# Reading a minibinder interface on a DUF4276 protein

A helix-borne tyrosine, with a large ring for packing and a hydroxyl for hydrogen bonding, marks this site on a DUF4276 family protein from Sulfolobaceae. A 73-residue minibinder meets the site with two helices. All structures and outcomes here come from computer prediction, not from laboratory measurement.

Target: MGDRITVALLTEDTYAPAFIEGVIKRLIELKVVNSEIYICKGKDTYRKIQLCTDKMRRIIKNIIDKCDKILIFQDADGRNREEVYEEVRSHLKELNSNVGKKIFIIIFDEEIEEWILHNVHKPSDVLKRTRSYEKYQLPNYLNEVSSERIQNLRSFKDFLCALQELT

Starting binder: MMSLVELIEQFKRHMKQLVNFFLMELDNLIDDVEDDGISPEETEKKLKKIYKEFKRQVINTYNQFLEQIAELQ

The two are predicted to dock like this:
């Protein structure tokens, strides 16, 4: 029953794609997501990008026909998530017609570490203080992600929706 | 509680991760040069930032390792 879907993972830092790919694999193993999901092959499909730039738009234009879905991950860092979402969306220009279809913008209210330590201001700082966390260790925290505990986070809901959206 | 061997293995894993991500940052810098035509001056500025962060992480990781060893004594 599962569809084969290729996804691109575009993030604010170099450490996030491996972590997100791991979360996707676990969601498939747990049957939360029924599709067979693979990382889209090619240049620029699995990387850090500077969001809200002409380069972001150019990169997306280069891969949009190669990937079934393009997931963009942006930290709000405590800013208003709707304003951050619209900021990213505004730089997509002609690509905006693909938002909600091939392009999915996922906003973390704080930062990606909110999937490890939810309902905490600046979770990366808390992890640094309590566990000597460094950002390169992000993929090592995959086992600390509990979909049951974070299912109500807006970022996680939007992520699941993006993975499950049919065209 | 981790053994001394387990601590050494963890340190090895962390160092491998650090190097891999450093190389990924360099790949991104290469893309900036090739795709965006950034100047040698801007390339140097970016490289210094990448290397500074790498050094900080290596030093912190090493210090964490030494602290964990000290706890065994």
């Amino acid at each position: 029953m599962g569809d084969r879907i290729t996804v691109a993972l575009l993030t604010e830092d170099t450490y996030a794609p491996a972590f997100i790919e791991g979360v996707i694999k676990r969601l498939i193993e747990l049957k939360v997501v029924n599709s067979e999901i693979y990382i889209c092959k090619g240049k620029d499909t699995y990387r850090k990008i500077q969001l809200c730039t002409d380069k972001m738009r150019r990169i997306i234009k280069n891969i949009i026909d190669k990937c079934d879905k393009i997931l963009i991950f942006q930290d709000a860092d405590g800013r208003n998530r709707e304003e951050v979402y619209e900021e990213v969306r505004s730089h997509l220009k002609e690509l905006n017609s693909n938002v909600g279809k091939k392009i999915f913008i996922i906003i973390f209210d704080e930062e990606i570490e909110e999937w490890i330590l939810h309902n905490v201001h600046k979770p990366s700082d808390v992890l640094k203080r309590t566990r000597s966390y460094e950002k390169y260790q992000l993929p090592n925290y995959l086992n600390e992600v509990s979909s049951e505990r974070i299912q109500n986070l807006r970022s996680f809901k939007d992520f699941l929706c993006a993975l499950q959206e049919l065209t | 509680m981790m053994s001394l061997v387990e601590l050494i293995e963890q340190f090895k894993r962390h160092m491998k991760q650090l190097v891999n991500f450093f190389l990924m940052e360099l790949d991104n810098l290469i893309d900036d040069v090739e795709d965006d035509g950034i100047s040698p001056e801007e390339t140097e500025k970016k490289l210094k930032k990448i290397y500074k962060e790498f050094k900080r992480q290596v030093i912190n990781t090493y210090n964490q390792f030494l602290e964990q060893i000290a706890e065994l004594q």

The tyrosine is the target's Y136. Substitutions always refer to the binder, and each variant is compared with the template, the best design so far.

## Around the target's Y136

With L18W, predicted affinity decreases sharply. The binder's L18, on helix 1, rests against the target's Y136, but the tryptophan variant cannot be placed reliably. The larger ring may not fit.

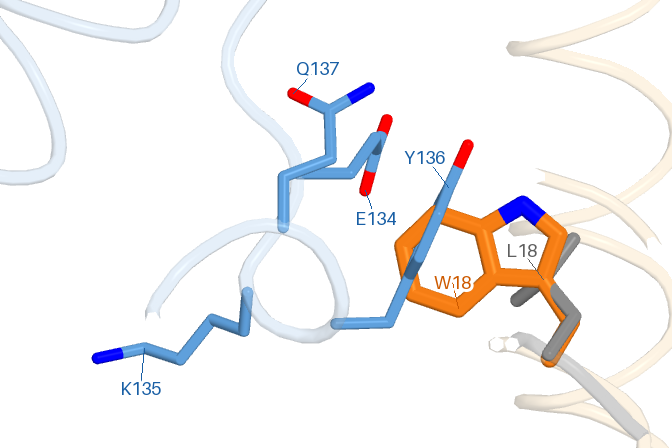
L18W, overlaid on the earlier pose near target E134 to Q137, with the old side chain gray, the new one orange and target residues blue. Dashes in these pictures mark polar contacts in a single prediction; a bond that most other predictions lack is treated as absent in the text.

Q57H, on helix 2, is predicted to bind much more tightly and becomes the template. Histidine gives up glutamine's hydrogen bond to target Y15 but still packs on target Y136. Binder H14 shifts from Y136 to target N140, and binder Q17 reaches target P139. A flat ring may suit the tyrosine better, although contacts change well beyond this position.

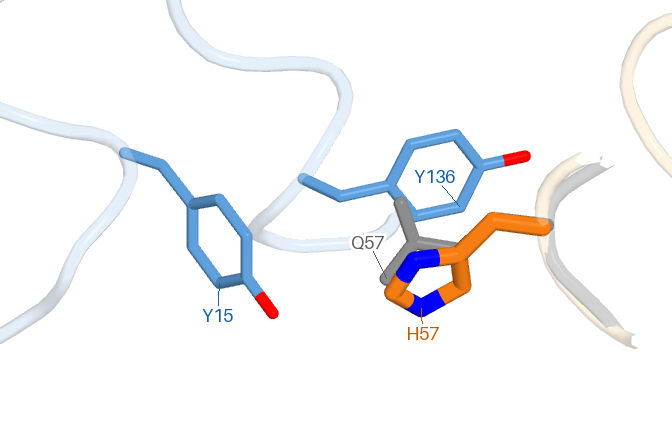
Q57H beside target Y15 and Y136, with the old binder overlaid on the new pose.

## Along helix 1 and its neighbors

Combining Q17I, F21Y, D32L and R56L makes predicted affinity far lower. In the template, Q17 hydrogen-bonds to target N140, F21 packs against target T14, Y15 and P139, and D32 and R56 form salt bridges with target K55 and E134. The variant has no dependable pose, and no single substitution can be blamed.

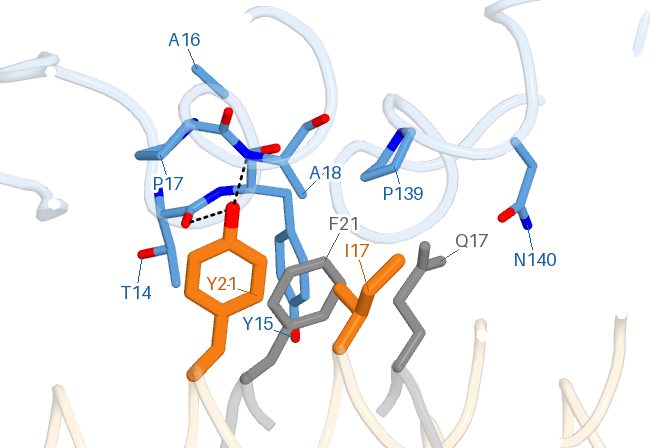
F21Y and Q17I near target T14, Y15, P139 and N140.

E25K, E34D, D35P and Q64S together leave predicted affinity about level, so the template stays. Lysine at 25 trades a hydrogen bond with target T14 for one with Y15. The other substitutions give up salt bridges to target K43, K55 and R58 and a hydrogen bond to Q137. These polar contacts seem dispensable, though gains could mask losses.

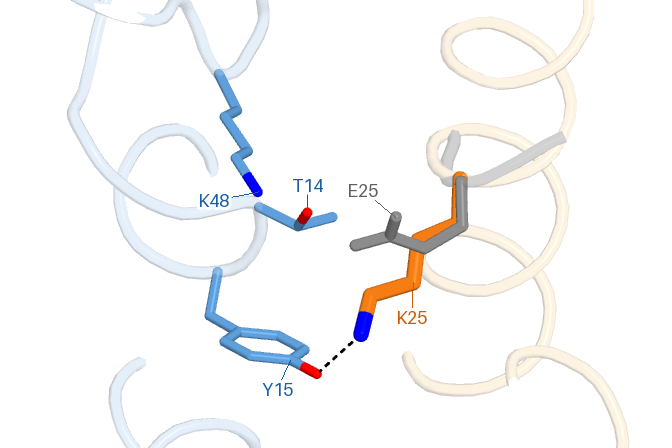
E25K beside target T14, Y15 and K48.

The modelled interface deteriorates badly with Q17G, E25Q, D31L and H57D, and the binder's position becomes uncertain. Glycine removes the side chain facing target P139 and N140, while glutamine neutralizes the acid beside target T14. Leucine cannot reproduce D31's salt bridges with target K43 and R47, and aspartate replaces the ring against target Y136. Any of these could contribute.

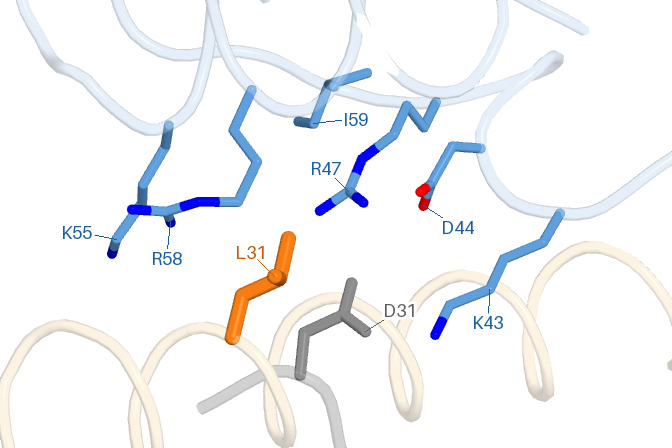
D31L among target K43, D44, R47 and K55.

E34G makes little difference to predicted affinity and is not kept. It removes a salt bridge to target K43, perhaps cheaply because water competes well for exposed charges.

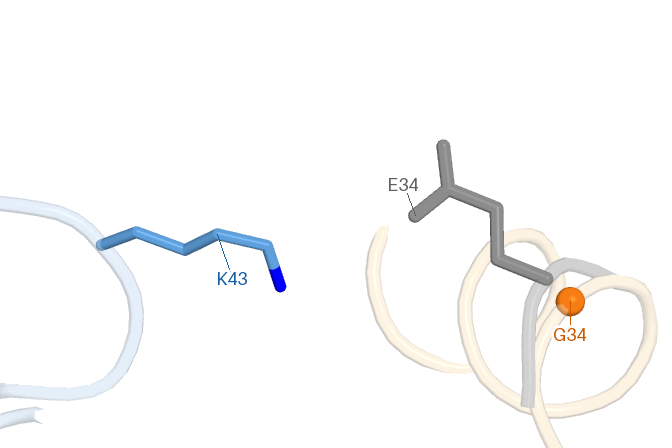
E34G near target K43.

The L18I variant is expected to be a much weaker binder. Isoleucine still touches target Y136, but binder H14 loses its packing on target N140, and binder Q17 and F21 lose theirs on target P139. Isoleucine branches closer to the backbone than leucine, which may disturb how helix 1 sits.

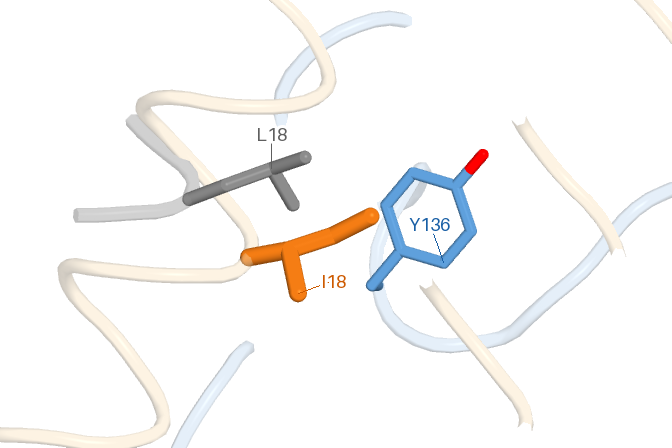
L18I against target Y136.

Predicted affinity decreases steeply with Q17P, L18K, D31E and D35E, and no convincing pose emerges. Proline can distort a helix and lacks Q17's amide for target N140, while lysine puts a charge where L18 meets target Y136. The glutamates lengthen acids that pair with target K43, R47, K55 and R58. The effects cannot be separated.

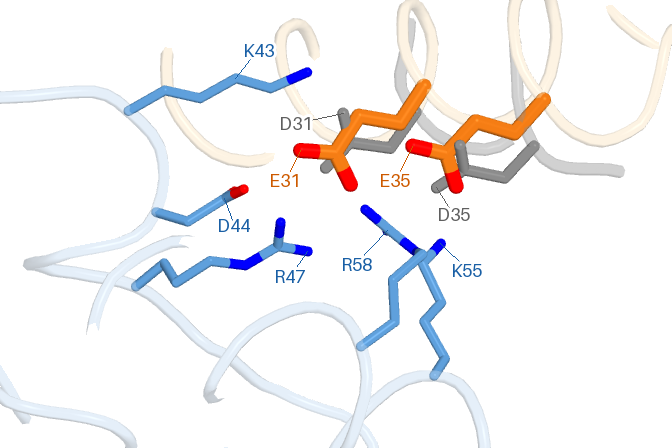
D31E and D35E, overlaid on the earlier pose near target K43, R47, K55 and R58.

F21R is predicted to bind far more weakly. Arginine keeps contact with target T14 and Y15, even hydrogen-bonding to T14, but leaves P139. Hydrogen bonds to target N140, E134 and Q137 disappear elsewhere. A nonpolar ring probably fills this space between tyrosine and proline better than a flexible, charged chain.

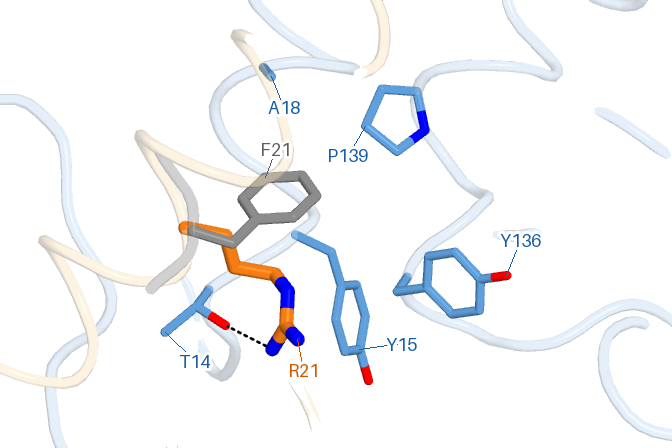
F21R among target T14, Y15, Y136 and P139.

## The target's stretch from S132 to N140

With N60H, on helix 2, predicted affinity increases, and this variant becomes the template. Asparagine hydrogen-bonds to target E134, whereas histidine bonds to the backbone of target S132 and packs on S132, E134 and Y136. Binder H57 and T61 also gain hydrogen bonds to Y136. The larger polar side chain appears to seat helix 2 more closely.

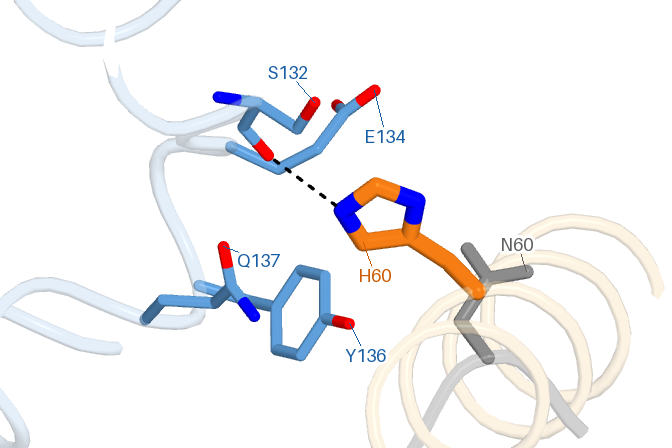
N60H beside target S132, E134 and Y136.

H14Y leaves the modelled interface about as good as before and is set aside. Either ring packs against target N140.

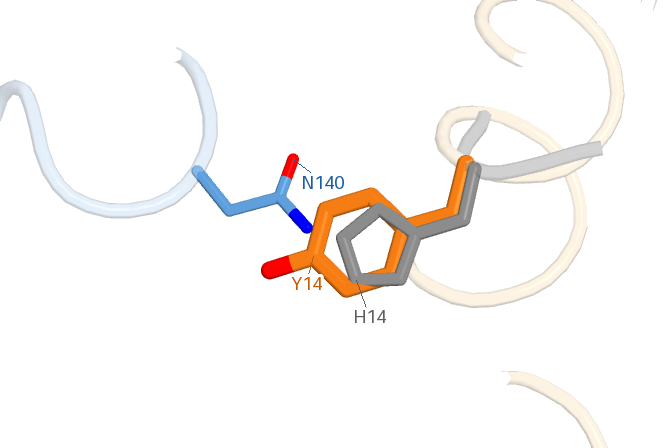
H14Y against target N140.

Predicted affinity is lower with Q17T. Glutamine packs on target P139 and hydrogen-bonds to N140, while threonine keeps neither contact, probably because it is too short. Binder H60 also exchanges packing on target S132 for a hydrogen bond to Y136.

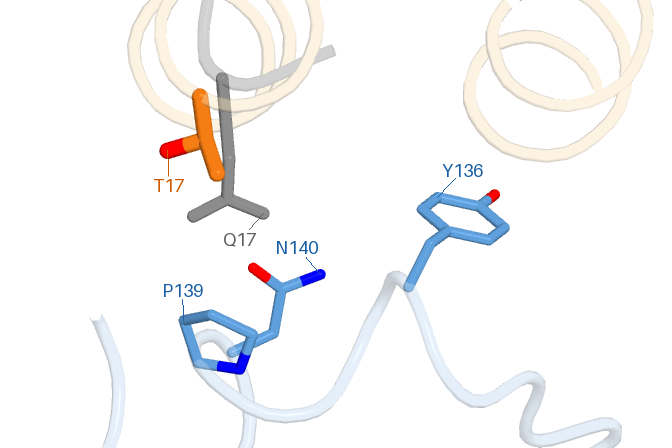
Q17T near target Y136, P139 and N140.

The variant carrying H14Y, N28Y, H60K and T61D is expected to be a stronger binder, and all these substitutions enter the template. Y14 still packs on target N140. Y28 replaces asparagine's hydrogen bond to target R47 with one to the backbone of K48, and packs on T14, R47 and K48. K60 retains the bond to target S132's backbone, adds one to its side chain and forms a salt bridge with E134. D61 hydrogen-bonds to target Y136, as threonine does, and also to Q137. Binder D31 and D32 lose their salt bridges to target K55. Since H14Y alone changes little, the gain probably lies among the other substitutions.

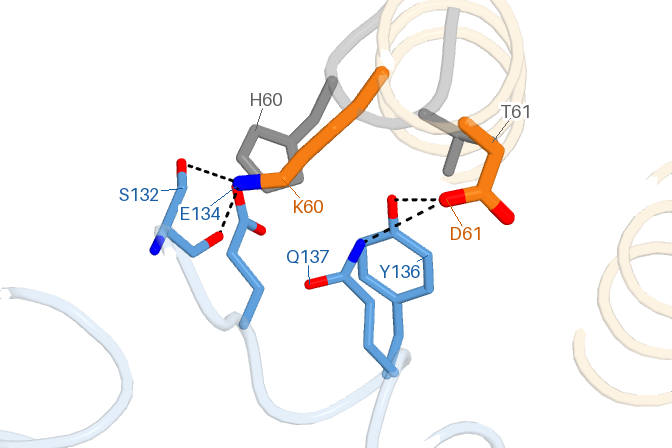
H60K and T61D facing target S132, E134, Y136 and Q137.

Predicted affinity holds steady with L18N, which is not adopted. Asparagine only grazes target Y136, while binder F21 gains contact with target A18. Asparagine branches at the same carbon as leucine, so shape may matter more here than hydrophobicity. However, the tryptophan and isoleucine variants come from earlier templates, which weakens the comparison.

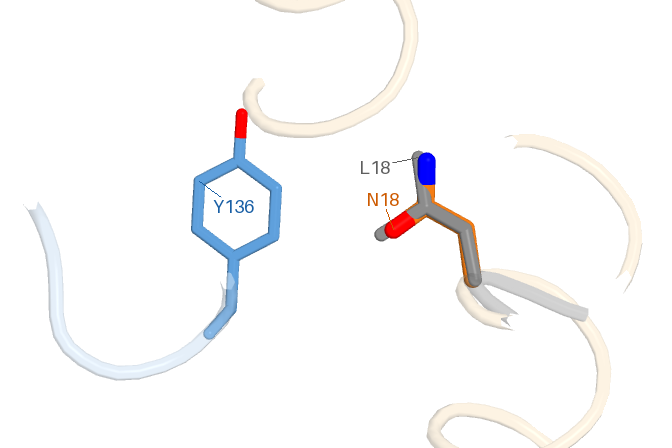
L18N beside target Y136.

## The flanks of the interface

L4A, Y28S, D31E and K52N together produce no clear change in predicted affinity, and the template stands. Binder positions 4 and 52 have no lasting target contact before or after. Serine loses nearly all of Y28's contacts, while E31 keeps the salt bridge to target R47 and swaps K43 for K55. Unless something compensates, Y28 contributes little, which hints that positions 60 and 61 supply the earlier gain.

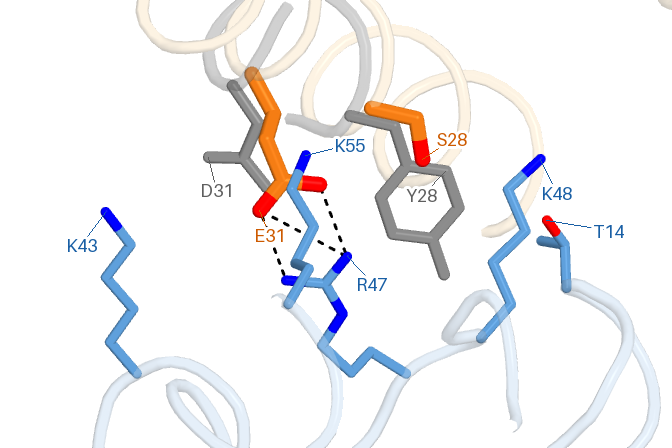
D31E and Y28S near target T14, K43, R47, K48 and K55.

R56K is predicted to bind about as tightly as the template and is not carried forward. Lysine loses arginine's salt bridge to target E134, perhaps tolerably because binder K60 also pairs with that acid.

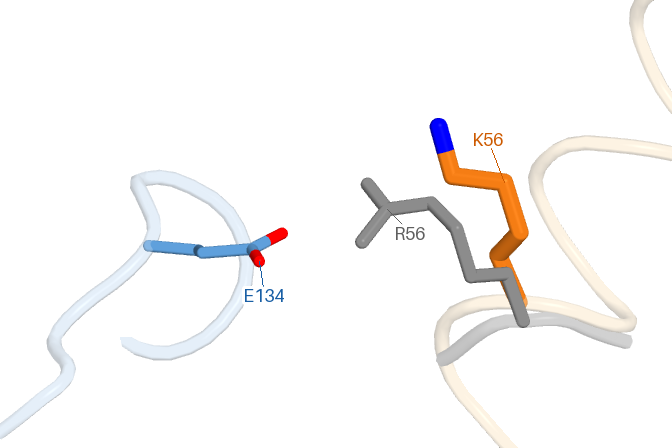
R56K near target E134.

Reverting with Y14H leaves predicted affinity essentially unchanged, so tyrosine stays. Histidine packs on target N140 and adds a hydrogen bond to it. The bond from binder D61 to target Q137 disappears, as in the preceding three variants, and so appears marginal.

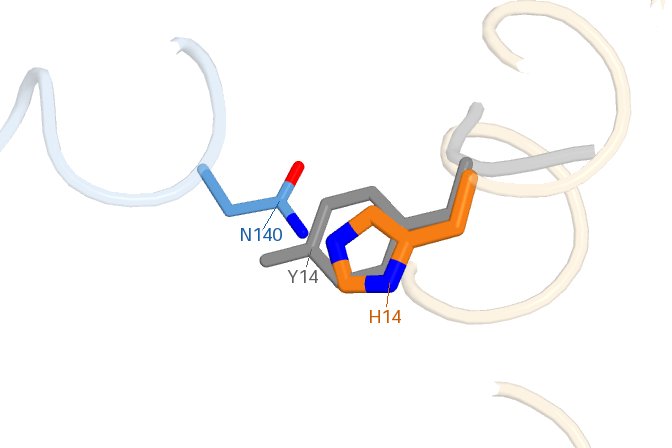
Y14H against target N140.

## The whole interface

The best design carries H14Y, N28Y, Q57H, N60K and T61D. Its modelled pose is confident, and its predicted affinity is far higher than the starting binder's.

Final binder: MMSLVELIEQFKRYMKQLVNFFLMELDYLIDDVEDDGISPEETEKKLKKIYKEFKRHVIKDYNQFLEQIAELQ

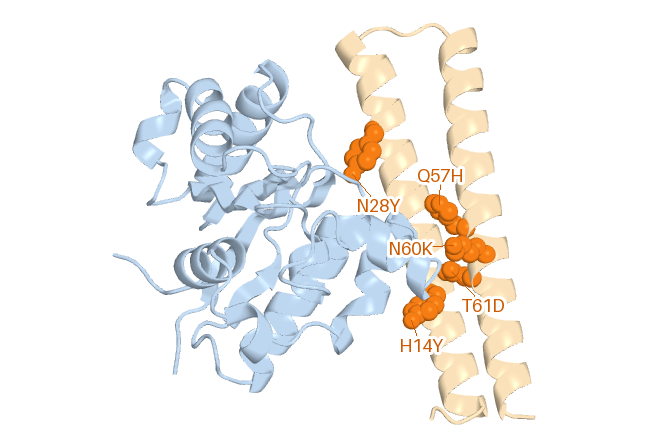
The final complex, with the target pale blue, the binder pale orange and side chains that differ from the start as orange spheres.

The predictions favor a binder that surrounds the target's Y136 and covers nearby Y15, P139 and N140. On helix 2, they favor histidine at 57 against Y136 and a polar side chain at 60, histidine or lysine, that reaches both S132 and E134. Aspartate at 61 accompanies that lysine, although neither is tested alone.

On helix 1, they favor phenylalanine at 21 against target T14, Y15 and P139, and glutamine at 17 to reach P139 and N140. Position 18 takes leucine or, in the final template, asparagine, and position 14 accepts histidine or tyrosine. The salt bridges from binder positions 34 and 56 appear individually expendable. The choices to avoid are tryptophan or isoleucine at 18, arginine at 21 and a short side chain such as threonine at 17.